Engineer: The starting design is an antibody Fv against a bacterial 4Fe-4S dicluster domain-containing protein.

The target sequence is: MEANKSRSLMPEIYVSRNRCKRCGVCIELCPSHVYVASEEGYPEPRNIEKCTQCQLCELWCPDYAIEIEVHEDER

The heavy (HC) and light (LC) chain sequences are: VH: QVQLVQSGAEVKKPGSSVKVSCKASGGTSRRYYLSWVRQAPGQGLEWMGGIIILQGTANYAQKFQGRVTITADESTSTAYMELSSLRSEDTAVYYCARISLDKHRPAYDVWGKGTTVTVSS VL: QSVLTQPPSVSAAPGQKVTISCSGSSSNIGIGHVSWYQQLPGTAPKLLIYDNNKRLSGIPDRFSGSKSGTSATLGITGLQTGDEADYYCGTMYFSGGPSYVFGGGTKLTVL

Structure prediction before any mutation:
Amino acid sequence: MEANKSRSLMPEIYVSRNRCKRCGVCIELCPSHVYVASEEGYPEPRNIEKCTQCQLCELWCPDYAIEIEVHEDER
Amino acid sequence: QVQLVQSGAEVKKPGSSVKVSCKASGGTSRRYYLSWVRQAPGQGLEWMGGIIILQGTANYAQKFQGRVTITADESTSTAYMELSSLRSEDTAVYYCARISLDKHRPAYDVWGKGTTVTVSS
Amino acid sequence: QSVLTQPPSVSAAPGQKVTISCSGSSSNIGIGHVSWYQQLPGTAPKLLIYDNNKRLSGIPDRFSGSKSGTSATLGITGLQTGDEADYYCGTMYFSGGPSYVFGGGTKLTVL
Repeated sequence: MEANKSRSLMPEIYVSRNRCKRCGVCIELCPSHVYVASEEGYPEPRNIEKCTQCQLCELWCPDYAIEIEVHEDER
Repeated sequence: QVQLVQSGAEVKKPGSSVKVSCKASGGTSRRYYLSWVRQAPGQGLEWMGGIIILQGTANYAQKFQGRVTITADESTSTAYMELSSLRSEDTAVYYCARISLDKHRPAYDVWGKGTTVTVSS
Repeated sequence: QSVLTQPPSVSAAPGQKVTISCSGSSSNIGIGHVSWYQQLPGTAPKLLIYDNNKRLSGIPDRFSGSKSGTSATLGITGLQTGDEADYYCGTMYFSGGPSYVFGGGTKLTVL
């Protein structure tokens, strides 16, 4: 995946396994299906190229386990 | 200092629709979740639904599913709530309120002053 | 439908302490982040407490919040007549999509 040199178009998603209690809310709510559950039930952002940066998963995570590094294309 | 400016009071007949606007001004960020909360006279706060302004996807409380439509116009920083098939029990003050996505806390930290909608024959 | 239960009213004299409870369930308060809102007569609600126990900037430290299990509590010490208001708890939850719920509200009277 190639990003514009002056701007990164692909977000970074961090999942803290220390905080995550594997409730599955982020997997179910994501409209772009970014996450797939690991064998242990943790969200893995395997389809990150589909992320629209809506931040719903971050905002509604009861454990504060998800952080999205957001960027915008201002053009 | 961000402010949410709502449209003026409305008087409506049963069976009609109302559309209330909520414009964000004075803020530096366009990344927020904007929701509608109503309050009937002498009653508590009732969450109706919300929308992420930049994405345009709305979520609704089950009670209002099918009667409420929440939309946004990013270019004007304005959200709208339309409630159809009005009844007298829809008489209430309708607030818009927001959660800032930049602060990562699911709490309504800015509220509009409310729009009074009166439904009477 | 998610429900948060608050006492309809509480009262205490100026200078005293009051607590306001908010009872929910494992699906809302049990996993959610509780906020508290003050609504003075004739005004819009105003955020006091977020994330269970954190005060919004500018809120005096005589307002405090706590959460235990499926219940939350707002504490107000050093009561002033200006604290007469309706107080609402609120929390996020998930039910087929992102959702939010408020408690029924508590009228505080300062006698």

How does it sit?

Analyst: HC covers the target from Gln53 to Trp60, with HC Arg30 and HC Arg31 forming salt bridges to target Glu72. LC meets target Trp60, Pro62, Tyr64 and the helix bearing Val25. Numbering is sequential along each chain, and residues without a chain label belong to the target. All structures and effects of substitutions here are computed, not measured.

Engineer: Take HC H104Y with LC S99A. HC His104 hydrogen-bonds to Gln55 and Glu58, and the LC Ser99 backbone to Trp60. Is binding increased, decreased or unchanged?

Analyst: Predicted to be unchanged, so the start remains the reference, the best design so far. HC Tyr104 makes no lasting contact, suggesting the histidine's bonds are dispensable. LC Ala99 keeps the backbone bond.

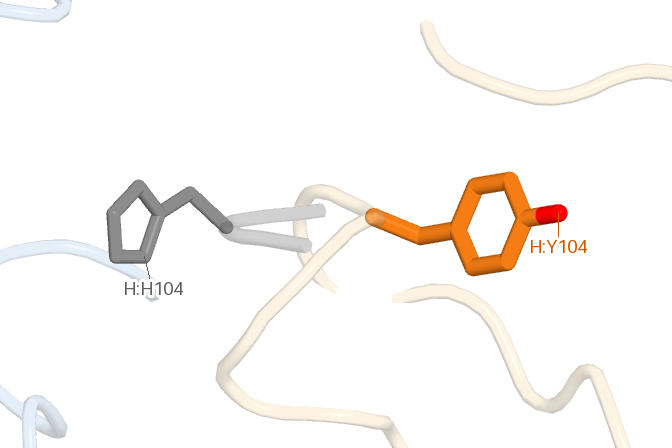
HC H104Y, with no target residue near enough to draw; close-ups show old side chains in gray, new ones in orange and target residues in blue. In every panel, a dashed line is a polar contact in that particular model; the text counts only contacts that most of the models share.

Engineer: HC Leu54 has no steady contact, and LC Asp51 hydrogen-bonds to Tyr64. Is HC L54Y with LC D51E a gain or a loss?

Analyst: A predicted loss. LC Glu51 keeps its bond, and HC Tyr54 bonds to the backbone from Thr52 to Cys54. But HC Gln55 and HC Leu101 lose packing, which may outweigh the new bonds.

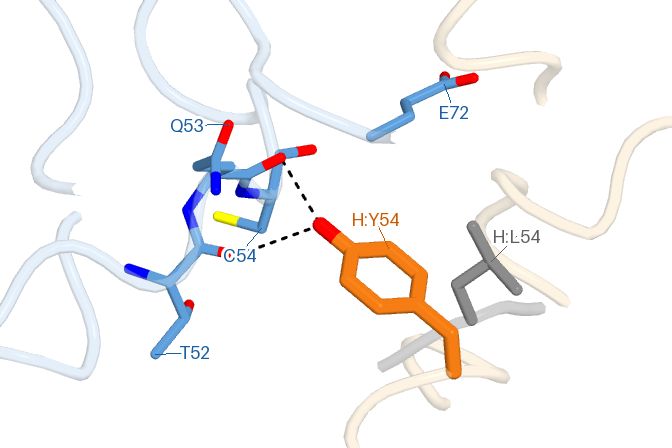
HC L54Y beside target Thr52, Gln53 and Cys54.

Engineer: HC Pro106 grazes Leu59 and Tyr64, and LC Ser99 has its backbone bond to Trp60. Does HC P106Q with LC S99G make association less stable?

Analyst: No, it is modelled as far more stable, and this mutant becomes the reference. HC Gln106 hydrogen-bonds to the Leu59 and Cys61 backbone and packs against Tyr64, while LC Gly99 keeps its bond. The pose shifts, and HC Arg31 pairs with Glu58. An amide plausibly suits this exposed backbone, though either substitution could contribute.

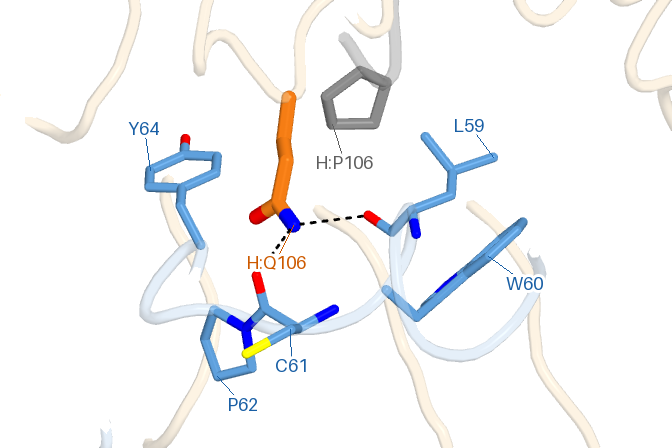
HC P106Q with target Leu59, Cys61 and Tyr64.

Engineer: How would you classify HC Y33F/I52M? HC Tyr33 rests against Leu59 and Trp60, and HC Ile52 against Gln55 and Leu59.

Analyst: Predicted binding decreases. Both replacements keep those contacts, but HC Thr57 loses its bond to the Cys54 backbone and LC Tyr93 its bond to Trp60. The cost may be indirect.

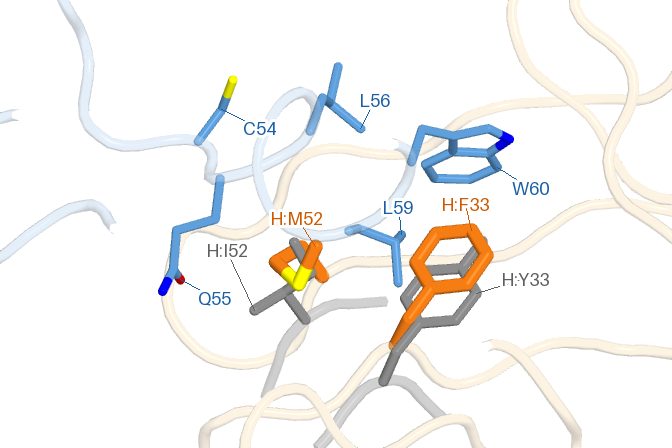
HC Y33F/I52M near target Gln55, Leu59 and Trp60.

Engineer: Is HC I52Y/G56D a gain or a loss? HC Ile52 contacts Gln55 and Leu59, while HC Gly56 has no regular partner.

Analyst: A large predicted loss. HC Tyr52 touches Cys54 instead, HC Asp56 finds no partner, and HC Thr57 loses Cys54 and Leu56. Ring bulk or the loss of a flexible glycine may unsettle the loop.

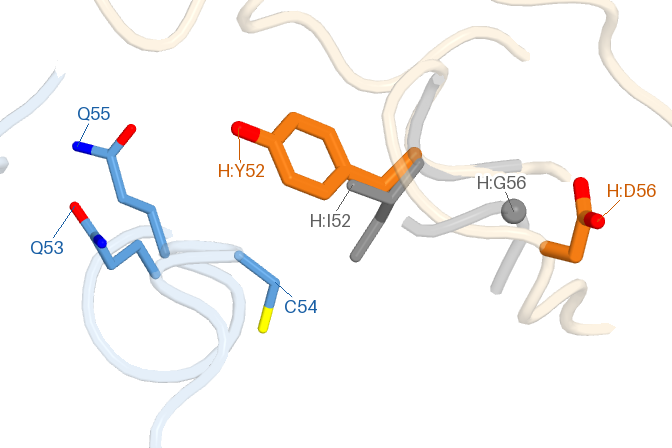
HC I52Y/G56D near target Gln53, Cys54 and Gln55.

Engineer: HC His104 now contacts Tyr64, and HC Gln106 bonds to Leu59 and Cys61. Does HC H104R/Q106L destabilize association?

Analyst: Yes, greatly, in the prediction. The pose moves, with HC Arg104 pairing with Glu58 in place of HC Arg31. HC Leu106 packs against Trp60, but its side chain cannot hydrogen-bond, a likely cost.

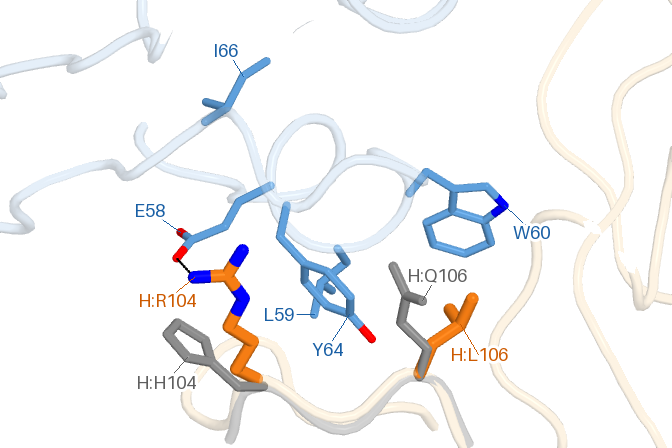
HC H104R/Q106L with target Glu58, Trp60 and Tyr64.

Engineer: Classify HC Y33L with LC Y93H. HC Tyr33 covers Leu59 and Trp60, and the LC Tyr93 backbone bonds to Trp60.

Analyst: Expected binding decreases sharply. HC Leu33 reaches only Leu59, LC His93 loses contact, and LC Gly99 loses its bond too. Giving up three contacts with Trp60 probably explains the drop.

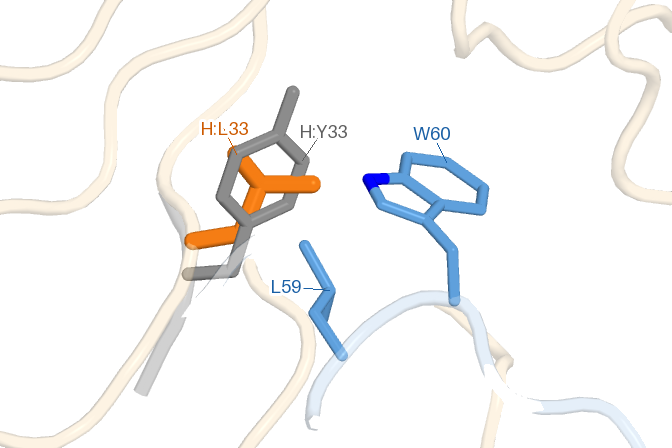
HC Y33L beside target Leu59 and Trp60.

Engineer: HC Gln55 lies against Gln53, Gln55 and Arg75 of the target. Is HC Q55S a gain or a loss?

Analyst: A predicted gain, and the new reference. HC Ser55 hydrogen-bonds to the Cys54 backbone, HC Leu54 picks up Val70, and HC Leu101 picks up Glu58 and Leu59. A short polar side chain seems to let the loop settle closer.

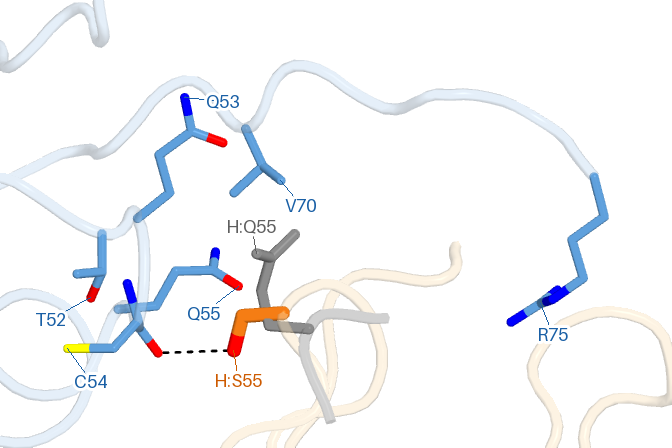
HC Q55S near target Gln53, Cys54, Gln55 and Arg75.

Engineer: HC Gln106 bonds to Leu59, Cys61 and Tyr64, and LC Gly99 to Trp60. Is association less stable with HC Q106Y and LC G99P?

Analyst: Yes, it is computed to be much less stable. HC Tyr106 packs against Leu59, Trp60 and Pro62, but trades the glutamine's bonds for one to the Trp60 backbone. LC Pro99, which has no backbone NH, only brushes Trp60. Both changes could hurt.

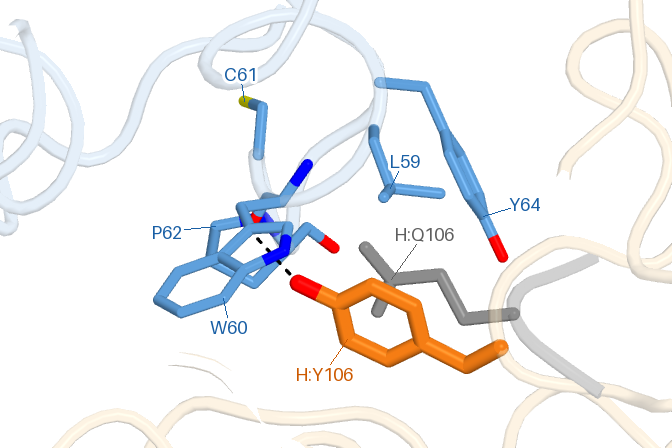
HC Q106Y with target Leu59, Trp60 and Pro62.

Engineer: What is the effect of LC Y93E alone? The old residue bonds to Trp60 through its backbone.

Analyst: Predicted binding is unchanged, so the reference stays. LC Glu93 hardly contacts Trp60, suggesting that the tyrosine contributes little.

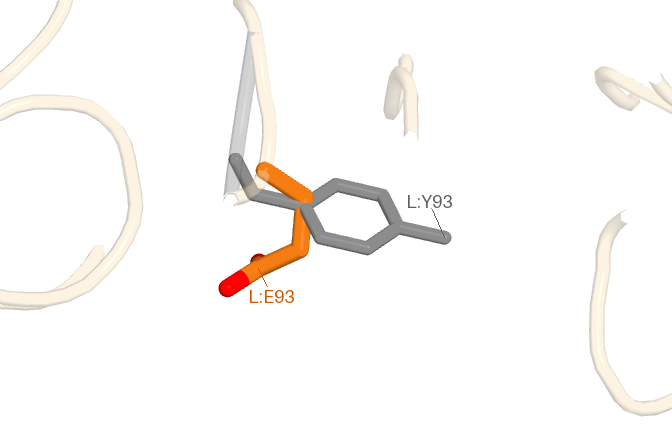
LC Y93E, with no target residue near enough to draw.

Engineer: HC Ile52 touches Gln55, Leu56 and Leu59, and HC Ser55 bonds to Cys54. Gain or loss for HC I52Y/S55Y?

Analyst: A heavy predicted loss. HC Tyr52 keeps only Gln55, and HC Tyr55 lies against Qln53's neighbor Val70 and Gln53 itself. The bonds from HC positions 55 and 57 to Cys54 disappear, so two rings probably crowd this loop.

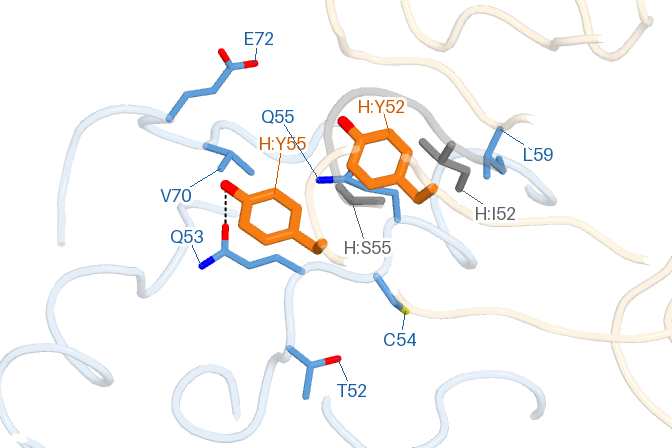
HC I52Y/S55Y near target Gln53, Gln55 and Val70.

Engineer: HC Arg105 skims Tyr64, and LC Asp51 hydrogen-bonds to it. Does HC R105W with LC D51N reduce stability?

Analyst: No, modelled stability is about the same, and neither is kept. HC Trp105 remains peripheral and LC Asn51 preserves the bond, which apparently needs no charge.

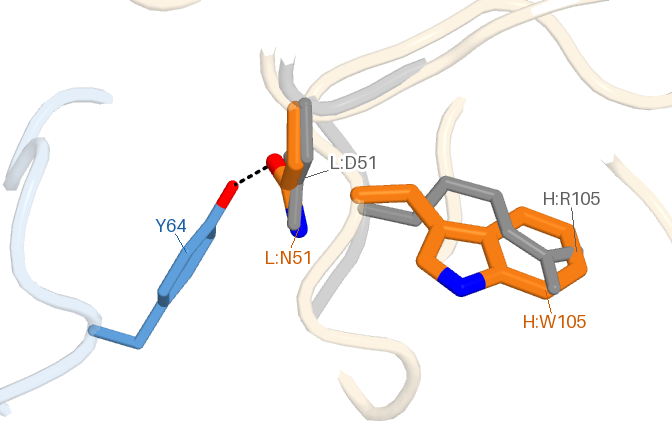
HC R105W and LC D51N beside target Tyr64.

Engineer: Classify HC T57W with LC F94W. HC Thr57 bonds to Cys54 and touches Leu56, while LC Phe94 touches Val25.

Analyst: Unchanged in the prediction, so the reference holds. Both tryptophans reach Trp60, and LC Trp94 adds Pro62. Losing the threonine's bond and the salt bridge from HC Arg30 to Glu72 may cancel that benefit.

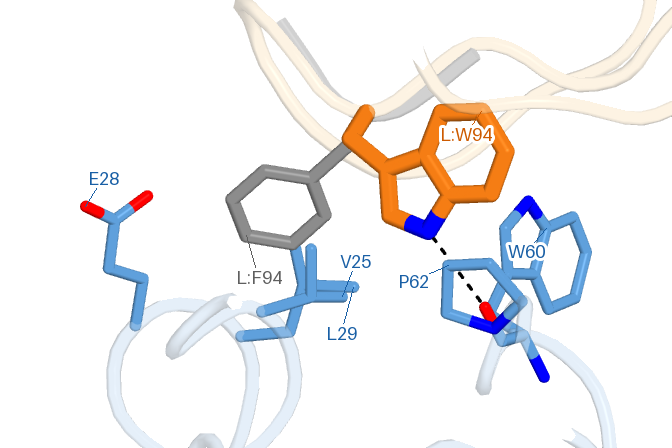
LC F94W with target Val25, Trp60 and Pro62.

Engineer: Is HC Q106Y alone a gain or a loss? The glutamine bonds to Leu59, Cys61 and Tyr64.

Analyst: A predicted loss. HC Tyr106 packs against Leu59, Trp60 and Tyr64 but loses the bonds to Leu59 and Cys61. Packing seems a poor substitute for them. The steeper drop with LC G99P suggests the proline carries its own cost.

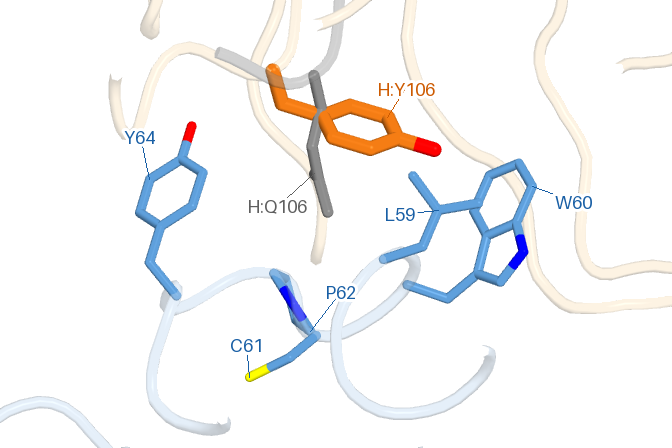
HC Q106Y with target Leu59, Trp60, Cys61 and Tyr64.

Engineer: LC Gly32 makes no steady contact, and the LC Tyr93 backbone bonds to Trp60. Does LC G32Y/Y93E make association less stable?

Analyst: No, it is predicted to be more stable, and becomes the reference. LC Tyr32 hydrogen-bonds to the Trp60 backbone and packs against Trp60 and Pro62, while LC Glu93 retains the backbone bond. Since LC Y93E alone is neutral, the tyrosine probably supplies the gain by filling empty space.

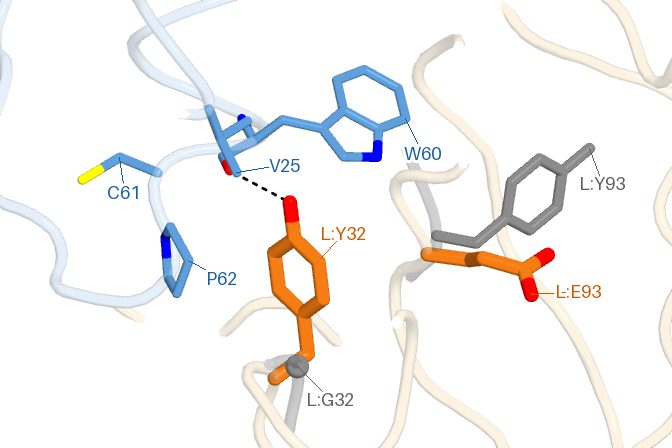
LC G32Y/Y93E near target Trp60 and Pro62.

Engineer: Classify HC I52W with LC H33F. HC Ile52 touches Gln55, Leu56 and Leu59; LC His33 bonds to the Pro62 backbone and touches Tyr64.

Analyst: Computed binding decreases. HC Trp52 keeps the packing and bonds to Cys54, but HC Ser55 loses its own bond there, and HC Arg31 loses Glu58. LC Phe33 cannot make the histidine's bond. These polar losses may outweigh the added contact.

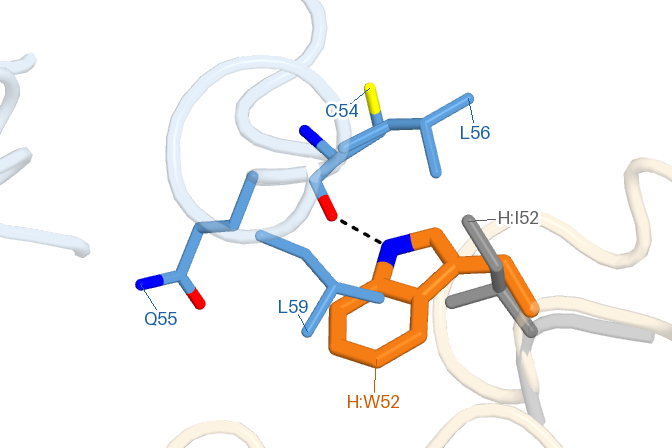
HC I52W with target Cys54, Gln55, Leu56 and Leu59.

Engineer: HC His104 packs against Tyr64 and bonds to it through its backbone; LC Ile31 grazes Val25 and Pro62. Gain or loss for HC H104R with LC I31L?

Analyst: A predicted wash, so neither is kept. LC Leu31 packs against Pro62. HC Arg104 keeps both Tyr64 contacts but approaches the like-charged Arg19, perhaps offsetting any benefit.

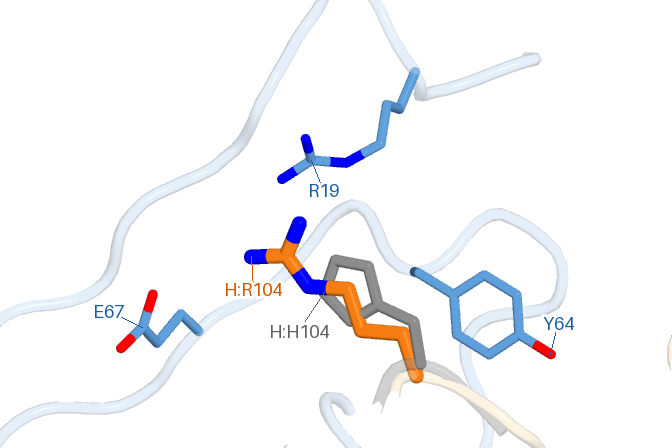
HC H104R near target Arg19, Tyr64 and Glu67.

Engineer: Does HC I52M/H104R lower stability? HC Ile52 lies against Gln55, Leu56 and Leu59, and HC His104 against Tyr64.

Analyst: No, expected stability is about the same. Flexible HC Met52 reproduces the packing. HC Arg104 forms a salt bridge with Glu67, but loses its backbone bond and sits near Arg19, so the effects may cancel.

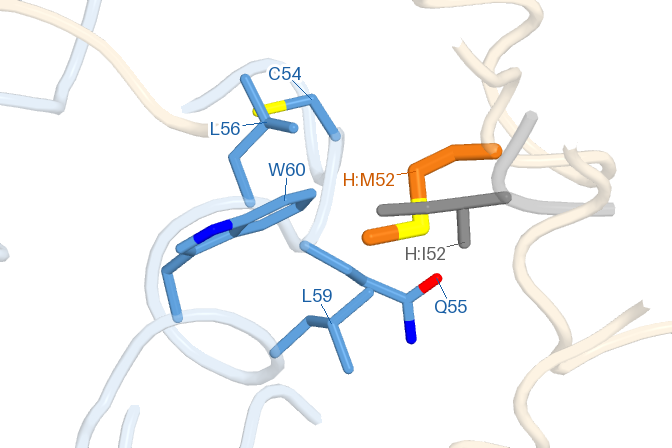
HC I52M with target Gln55, Leu56 and Leu59.

Engineer: Which design is best overall?

Analyst: The one carrying HC Q55S/P106Q and LC G32Y/Y93E/S99G. It is predicted to bind far better than the start, with a confidently modelled interface.

Its sequences are: VH: QVQLVQSGAEVKKPGSSVKVSCKASGGTSRRYYLSWVRQAPGQGLEWMGGIIILSGTANYAQKFQGRVTITADESTSTAYMELSSLRSEDTAVYYCARISLDKHRQAYDVWGKGTTVTVSS VL: QSVLTQPPSVSAAPGQKVTISCSGSSSNIGIYHVSWYQQLPGTAPKLLIYDNNKRLSGIPDRFSGSKSGTSATLGITGLQTGDEADYYCGTMEFSGGPGYVFGGGTKLTVL

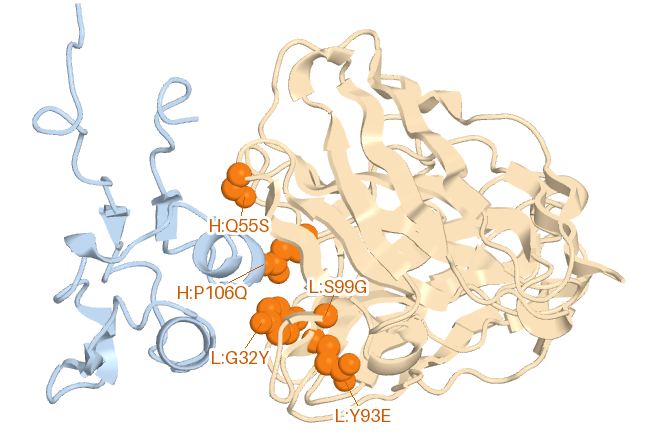
The final complex, with the target in pale blue, the binder in pale orange and the side chains that differ from the start as orange spheres.

Engineer: What does this target want from a binder?

Analyst: The predictions favor hydrogen bonds to its exposed backbone, surrounded by nonpolar packing. That means glutamine at HC 106 for Leu59 and Cys61, small polar serine at HC 55 for Cys54, and tyrosine at LC 32 for Trp60 and Pro62. They favor keeping HC Tyr33 over Leu59 and Trp60, an aliphatic side chain at HC 52, LC His33 beside Pro62, and the backbone bond from LC Gly99. HC 104 and HC 105 appear more tolerant.

They disfavor trading HC Gln106 for leucine or tyrosine. Mutants with rings at HC 52, 54 or 55, or proline at LC 99, also fare worse, though each carries a second substitution. Extra contact tends not to help when it displaces existing hydrogen bonds.